A helical surface crowded with carboxylates is difficult to cover, because each acidic group that loses its water needs a polar or positively charged partner in return. The site considered here, on a bacterial DNA starvation/stationary phase protection protein, posed this problem, with a few basic and nonpolar side chains set among the acids. The binder was an antibody Fv, numbered sequentially along each chain. All structures and binding outcomes were a model's in silico predictions, not measurements.

Target sequence: MKANIGIGEKQRDSLGTILNALLADEFVIYVKTRRFHWNVVGPDFGELHKFFESQYEALDEIVDEVAERARALDAISAGSLQEFLKLTRLKEQAGKNHDAGGMLAALLADHETVIRSLRKDLETAAKLGDAGTNDFLTGLMEQHEKMAWMLRSYLR

Starting design: VH: QVQLVESGGGSVQPGRSLRLSCEASGFTFDDYSMHWVRQPPGKGLEWVSSIRSDSGRTAYADSVKGRFTISRDNARNSLYLQMNSLRLEDTAFYYCAKSAATGGSIFYYLDYWGQGTLVTVSS VL: QSVLTQPPSASGTPGQRVTISCSGSSSDVNLNRGYWYQQLPGTAPKLLIYRASNRASGVPDRFSGSRSGTSASLAISGLRSEDEADYYCAANEILAPRRVVFGTGTKVTVL

In silico complex, binder last:
Amino acid sequence: MKANIGIGEKQRDSLGTILNALLADEFVIYVKTRRFHWNVVGPDFGELHKFFESQYEALDEIVDEVAERARALDAISAGSLQEFLKLTRLKEQAGKNHDAGGMLAALLADHETVIRSLRKDLETAAKLGDAGTNDFLTGLMEQHEKMAWMLRSYLR
Amino acid sequence: QVQLVESGGGSVQPGRSLRLSCEASGFTFDDYSMHWVRQPPGKGLEWVSSIRSDSGRTAYADSVKGRFTISRDNARNSLYLQMNSLRLEDTAFYYCAKSAATGGSIFYYLDYWGQGTLVTVSS
Amino acid sequence: QSVLTQPPSASGTPGQRVTISCSGSSSDVNLNRGYWYQQLPGTAPKLLIYRASNRASGVPDRFSGSRSGTSASLAISGLRSEDEADYYCAANEILAPRRVVFGTGTKVTVL
């Protein structure tokens, strides 16, 4: 049954594309943060192990909410690793060994990329007449800004 | 006409348990997150717990974590709060409240509230 | 620990403007998306303002919300005797948005 929520099909398709690209990025950061949680070593292990856990727990919720926002607009949610790798704007650095500083820097760069994308995309949602998605993306941008600040604080 | 009707309040001694229920009508219950909020008599509002529409995510205030369990039955349009190991400070009116947000929203405000049910914990 | 602080009371005469502040840590709670509730004596809370400044359905335009930095405000212009109530701000935690923080509450008295 097609959605009848006061937003046209063309507008919903555009918003779905935005949300699926975001979903791919969020999933990449989530996986990378889990990887770093598993693999961090060094004198700050105890603190960073817990910190990365708190970060990927927040990202797990964000991933779920982005996918469900796409579904609420009657857009199909991407849901395979193949789709995420095709859609993402982020790089994974698969197989590379990072020290703790490298892990923090890689995540910070990813969050900053997503923040810039969210800043652009929330304006696009407003121009398409979807105040709900504009509000949703704005809230996510603020969450990522706080997460980026926490990562940056470790890199002093 | 959104209606939320709480029940199950009463007087109990410390250490005992109570189960609160909230019956919902006038909206599609299984589309919305639901919350419990409490208010000690003559005092302010305190958020207690929330549950997502599919029960897949829950959250609790630190003061009740480990003692209270939120649940829902979407087939019966019902929200529950199991309150174990009750303490004197749990004495309050307990409100059932509906989130305004559907589906994938993580930014909740509560647009409709029940009239509350009183829980009194005293020896 | 996330806390939203309000003055315990505010008062005015009919026709006056009353402003209620709500402050908390902007790093912990999202006051840019905060909300306000009115609780008349003996009743459940009622939503007045959502997303900082939007009026809920049926709320008169003499109620307005705003935010600045680490604080939010509710203003009641043209104060009426039926506005005598408790008022609460609320917001979600930024990194745990399923959690809600209520303000300490403000009793508004119409003199």

The first candidate changed light isoleucine 94 to glycine, in CDR-L3, and scored below the starting design. Glycine removes a branched side chain and loosens the backbone, but neither design could be placed reliably on the target, so contacts offered no explanation.

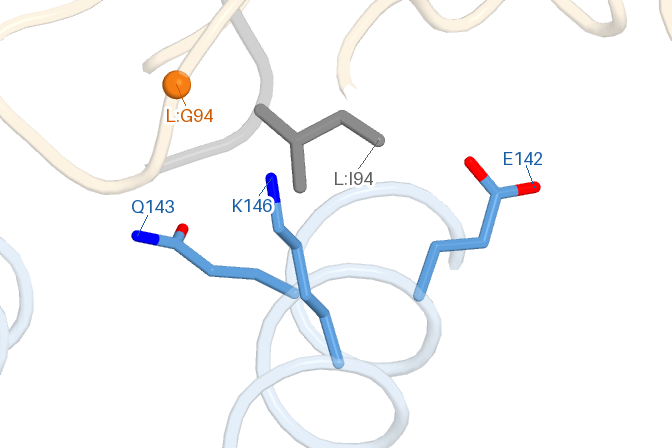
Light isoleucine 94 to glycine, with the old side chain in gray, the new residue in orange, and target Glu142, Gln143 and Lys146 in blue. These views use one predicted model apiece and draw its polar contacts as dashes; the text goes by what most predictions agree on, which may be fewer bonds.

Changing the adjacent light leucine 95 to proline gave a poorer predicted binder than the start. Proline may have restricted the loop unfavorably, although the binding mode again remained uncertain.

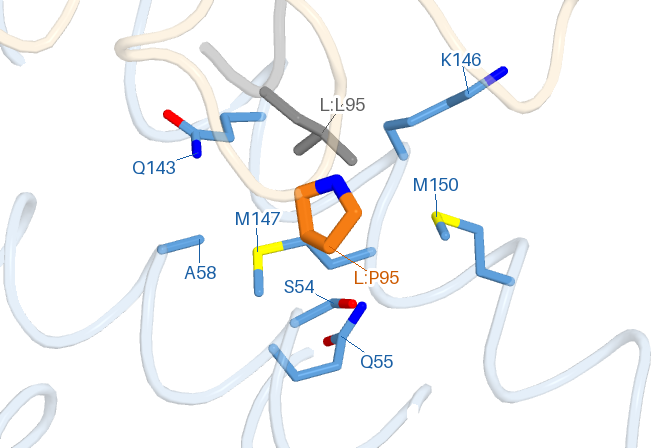
Light leucine 95 to proline, near target Ala58, Gln143, Lys146 and Met147.

Heavy glycine 103 to isoleucine, in CDR-H3, outperformed the start in silico and became the running best. The complex now had a well-defined arrangement, in which the isoleucine lay against target Glu68. Glutamate has a nonpolar stem beneath its charge, and covering it, or stiffening the loop, may have helped.

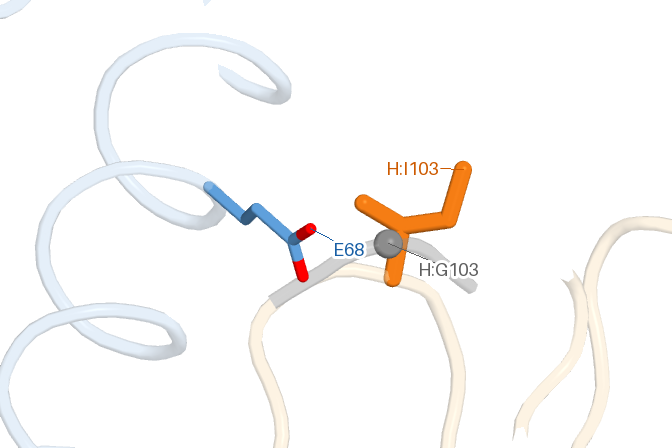
Heavy glycine 103 to isoleucine, beside target Glu68.

Light arginine 51 to glutamate, in CDR-L2, together with light leucine 95 to aspartate, was predicted to diminish binding sharply. In the running best, the arginine formed a salt bridge with target Asp135, and the leucine rested against target Ala58 and Met147. The candidate had no dependable placement. Adding negative charge opposite an acidic surface was a plausible cause, though the two changes could not be separated.

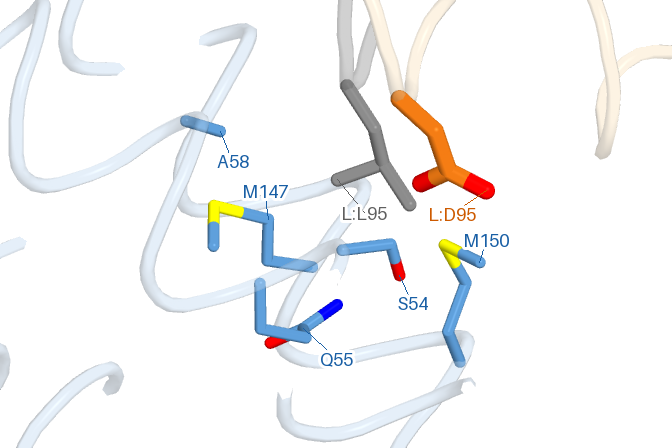
Light leucine 95 to aspartate, laid onto the earlier design's pose near target Ala58 and Met147.

A candidate combining light serine 27 to isoleucine, in CDR-L1, with light arginine 98 to tyrosine, in CDR-L3, scored far below the running best. The serine had lain against target Trp149, while the arginine had formed salt bridges with target Glu61 and Glu65. No reliable complex emerged. The loss of charge pairing may have mattered, but neither change was tested alone.

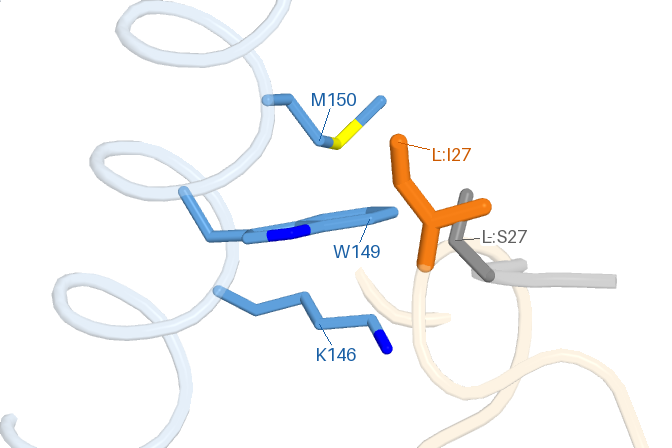
Light serine 27 to isoleucine, laid onto the earlier design's pose near target Lys146, Trp149 and Met150.

Light leucine 95 to methionine underperformed the running best in silico. The leucine's fit against target Ala58 and Met147 gave way to an uncertain binding mode. Since methionine is also nonpolar, but longer and more flexible, hydrophobicity alone seemed insufficient here.

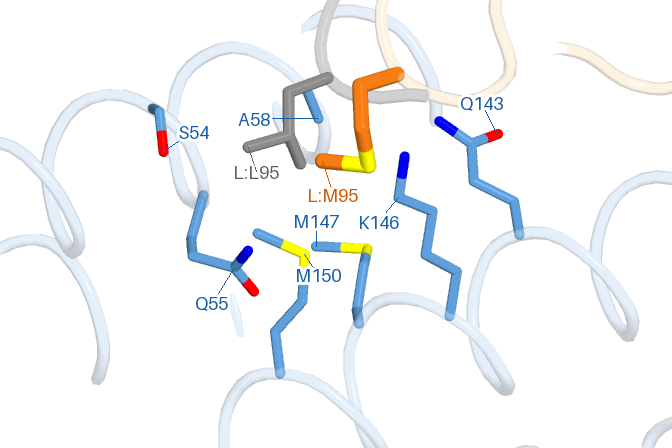
Light leucine 95 to methionine, near target Ala58, Met147 and Met150.

Changing light leucine 95 to histidine produced a much poorer predicted binder. It could not be positioned with confidence, and a polar ring was presumably ill suited to the nonpolar surface that target Ala58 and Met147 had offered the leucine.

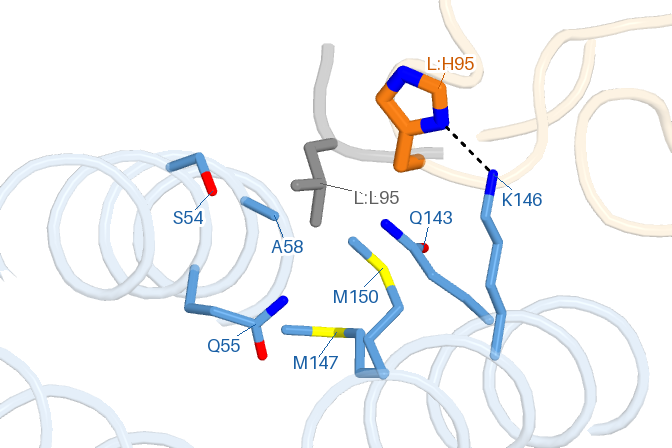
Light leucine 95 to histidine, near target Ala58, Met147 and Met150.

Light isoleucine 94 to proline was predicted to diminish binding greatly. The isoleucine had leaned on target Lys146 and hydrogen-bonded through its backbone to target Gln143, whereas the candidate had no settled placement. Proline lacks an amide hydrogen and constrains the backbone, and either property could have disrupted that bond.

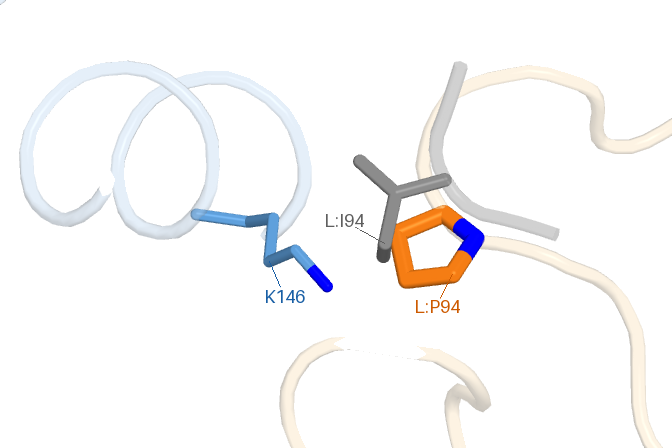
Light isoleucine 94 to proline, beside target Lys146.

In CDR-L1, light valine 29 to proline scored above the running best and was carried forward. Neither residue made a persistent target contact. Elsewhere, light Leu95 gained contact with target Gln143, and light Ser27 left target Trp149, suggesting an indirect effect through loop shape.

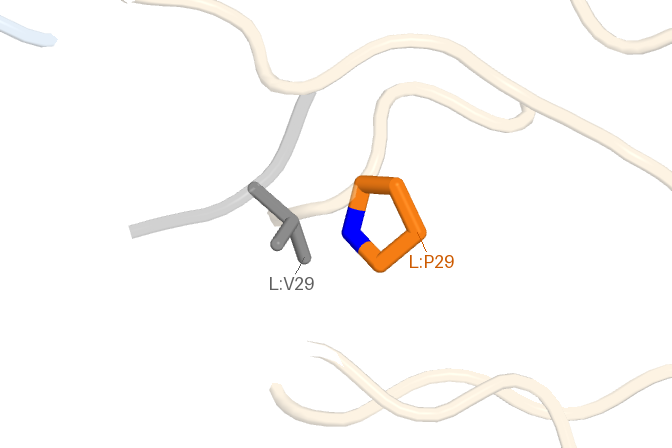
Light valine 29 to proline, with no target residue close enough to be drawn.

Heavy arginine 52 to lysine, in CDR-H2, was predicted to boost binding and was retained. The arginine had paired with target Asp64; the lysine kept that salt bridge and also reached target Glu68. With the charge unchanged, the gain probably reflected how the compact ammonium group fitted between neighboring carboxylates.

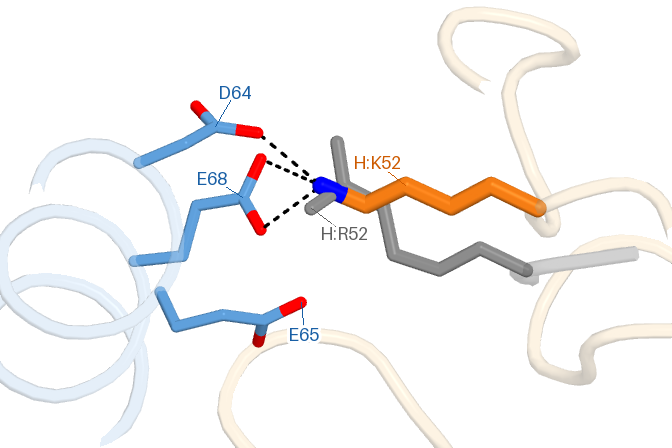
Heavy arginine 52 to lysine, with target Asp64, Glu65 and Glu68.

Changing heavy glycine 104 to leucine, in CDR-H3, gave a poorer predicted binder. The glycine's backbone hydrogen bond to target Arg69 was replaced by packing against target Arg69 and Ala72. The added surface apparently did not repay the loss of that bond or of glycine's conformational freedom.

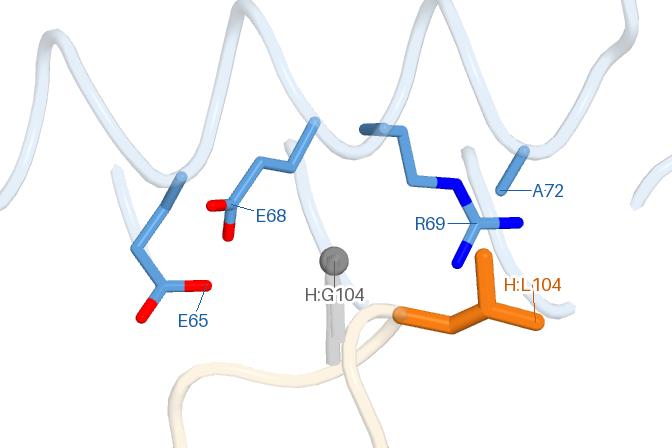
Heavy glycine 104 to leucine, with target Glu65, Glu68, Arg69 and Ala72.

Light aspartate 28 to tryptophan, in CDR-L1, left predicted binding about the same and was not kept. The aspartate had formed a salt bridge with target Lys146, whereas the indole lay against that lysine and target Met150. Light Ser27 also gained a hydrogen bond to target Lys146, and light Ile94 met target Glu142. These gains seemed only to balance the lost ion pair.

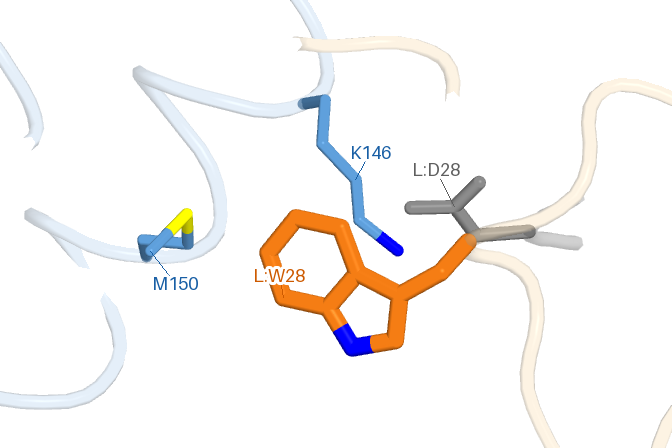
Light aspartate 28 to tryptophan, with target Lys146 and Met150.

Heavy serine 105 to alanine, in CDR-H3, and light glycine 34 to alanine, in CDR-L1, together outperformed the running best in silico, and both were kept. Heavy Ser105 had only grazed target Glu65, and its replacement also brushed target Phe136. Light position 34 had no lasting contact in either form, while light Ser27 gained a hydrogen bond to target Lys146. Subtle loop adjustment was plausible, but neither alanine could be credited alone.

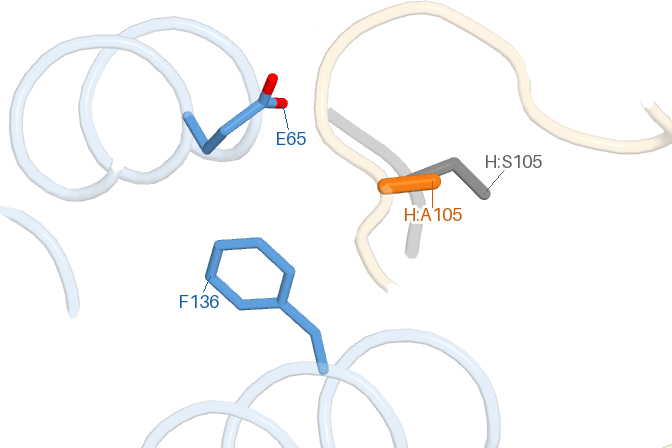
Heavy serine 105 to alanine, with target Glu65 and Phe136.

Light leucine 95 to isoleucine scored below the running best. Both isomers contacted target Lys146 and Met147, but isoleucine exchanged target Gln143 for Met150. Branching closer to the backbone evidently altered the fit, consistent with a preference for leucine's particular shape.

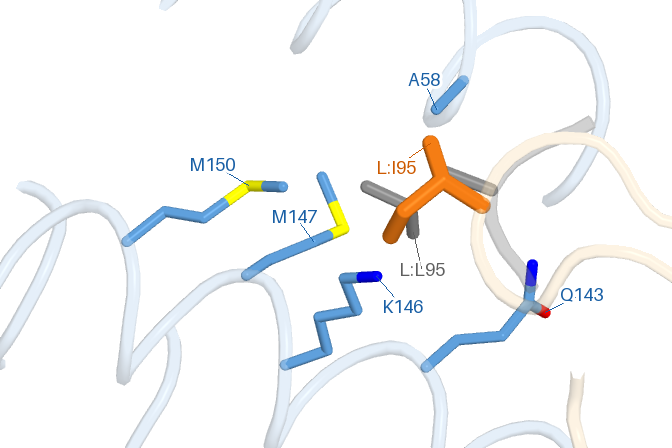
Light leucine 95 to isoleucine, near target Gln143, Lys146, Met147 and Met150.

Heavy alanine 100 to serine, in CDR-H3, combined with light isoleucine 94 to leucine, gave a better predicted binder, which became the running best. Heavy position 100 had no stable target contact before or after. Light Leu94 preserved the backbone bond to target Gln143 and the packing against target Gln143 and Lys146, and extended to target Glu142. The backbone bond from heavy Gly104 to target Arg69, which had lapsed, returned, while light Asn30 lost a hydrogen bond to target Glu142. Either change could have supplied the benefit.

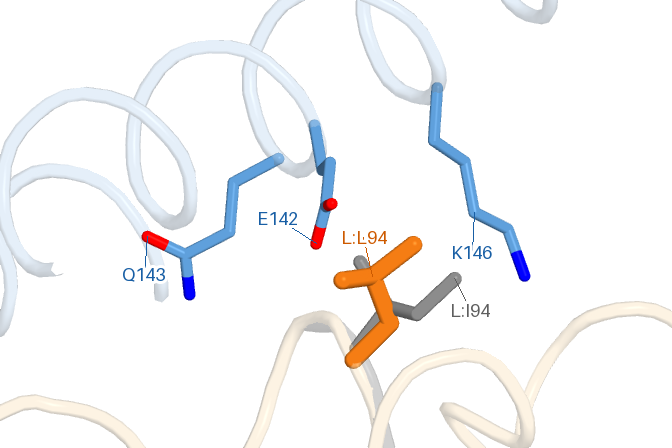
Light isoleucine 94 to leucine, with target Glu142, Gln143 and Lys146.

Heavy threonine 102 to glycine, in CDR-H3, scored about level with the running best and was not adopted. Neither residue engaged the target steadily, which may explain the tolerance, although heavy Ile103 lost its contact with target Glu68.

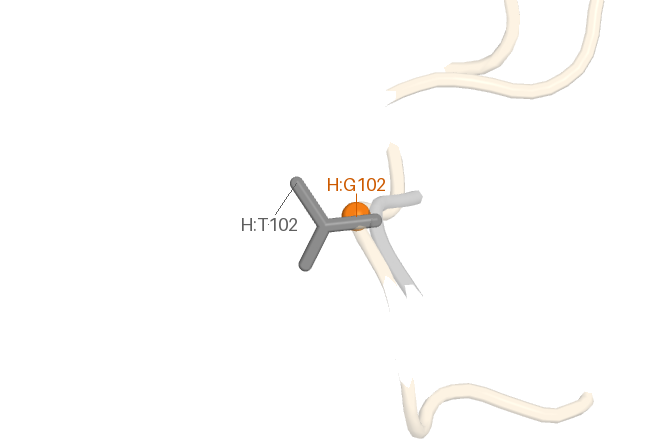
Heavy threonine 102 to glycine, with no target residue near enough to be drawn.

Light asparagine 30 to tyrosine, in CDR-L1, with light arginine 98 to methionine, underperformed in silico. The tyrosine pressed against and hydrogen-bonded to target Glu142, which the asparagine had only skimmed. The methionine, however, kept just a glancing contact with target Glu61 in place of the arginine's salt bridge. Target Glu142 gained a hydrogen bond from light Asn32 but lost its salt bridge with light Arg33 and its contact with light Leu94, while heavy Ile106 met target Glu65. The lost ion pairs probably outweighed the gains, though neither change was isolated.

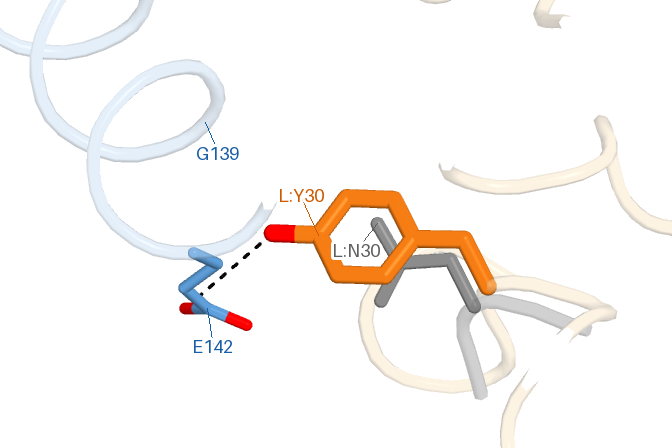
Light asparagine 30 to tyrosine, with target Gly139 and Glu142.

The best design overall thus carried heavy Lys52, Ser100, Ile103 and Ala105, with light Pro29, Ala34 and Leu94. It was a far better predicted binder than the start, and its interface was modelled with confidence.

Final design: VH: QVQLVESGGGSVQPGRSLRLSCEASGFTFDDYSMHWVRQPPGKGLEWVSSIKSDSGRTAYADSVKGRFTISRDNARNSLYLQMNSLRLEDTAFYYCAKSSATIGAIFYYLDYWGQGTLVTVSS VL: QSVLTQPPSASGTPGQRVTISCSGSSSDPNLNRAYWYQQLPGTAPKLLIYRASNRASGVPDRFSGSRSGTSASLAISGLRSEDEADYYCAANELLAPRRVVFGTGTKVTVL

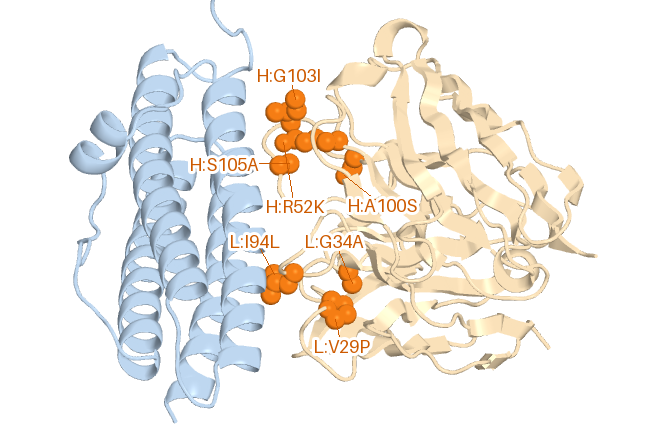
The whole final complex, with the target in pale blue, the binder in pale orange and the side chains that differ from the start as orange spheres.

The predictions favored a binder that met the target's acids with positive charge: heavy Lys52 against target Asp64, Glu65 and Glu68, heavy Arg57 against target Asp60 and Asp64, light Arg98 against target Glu61, and light Arg33 against target Asp135 and Glu142. Target Lys146 was paired in turn with light Asp28 and hydrogen-bonded to light Ser27. Heavy Asp54 remained near the like charge of target Glu68, an untested possible liability.

Among these charges, the predictions favored nonpolar side chains of specific shape: heavy Ile103 on target Glu68, and light Leu94 and Leu95 across target Glu142, Gln143, Lys146 and Met147. Heavy Ile106 and Phe107, never varied, covered target Phe136, Gly139, Leu140 and Gln143. Glycine was preferred to leucine at heavy position 104, and proline to valine at light position 29. The predictions disfavored glycine or proline at light position 94, every tested replacement of light Leu95, and the paired changes that removed light Arg51 or Arg98 from this acidic surface.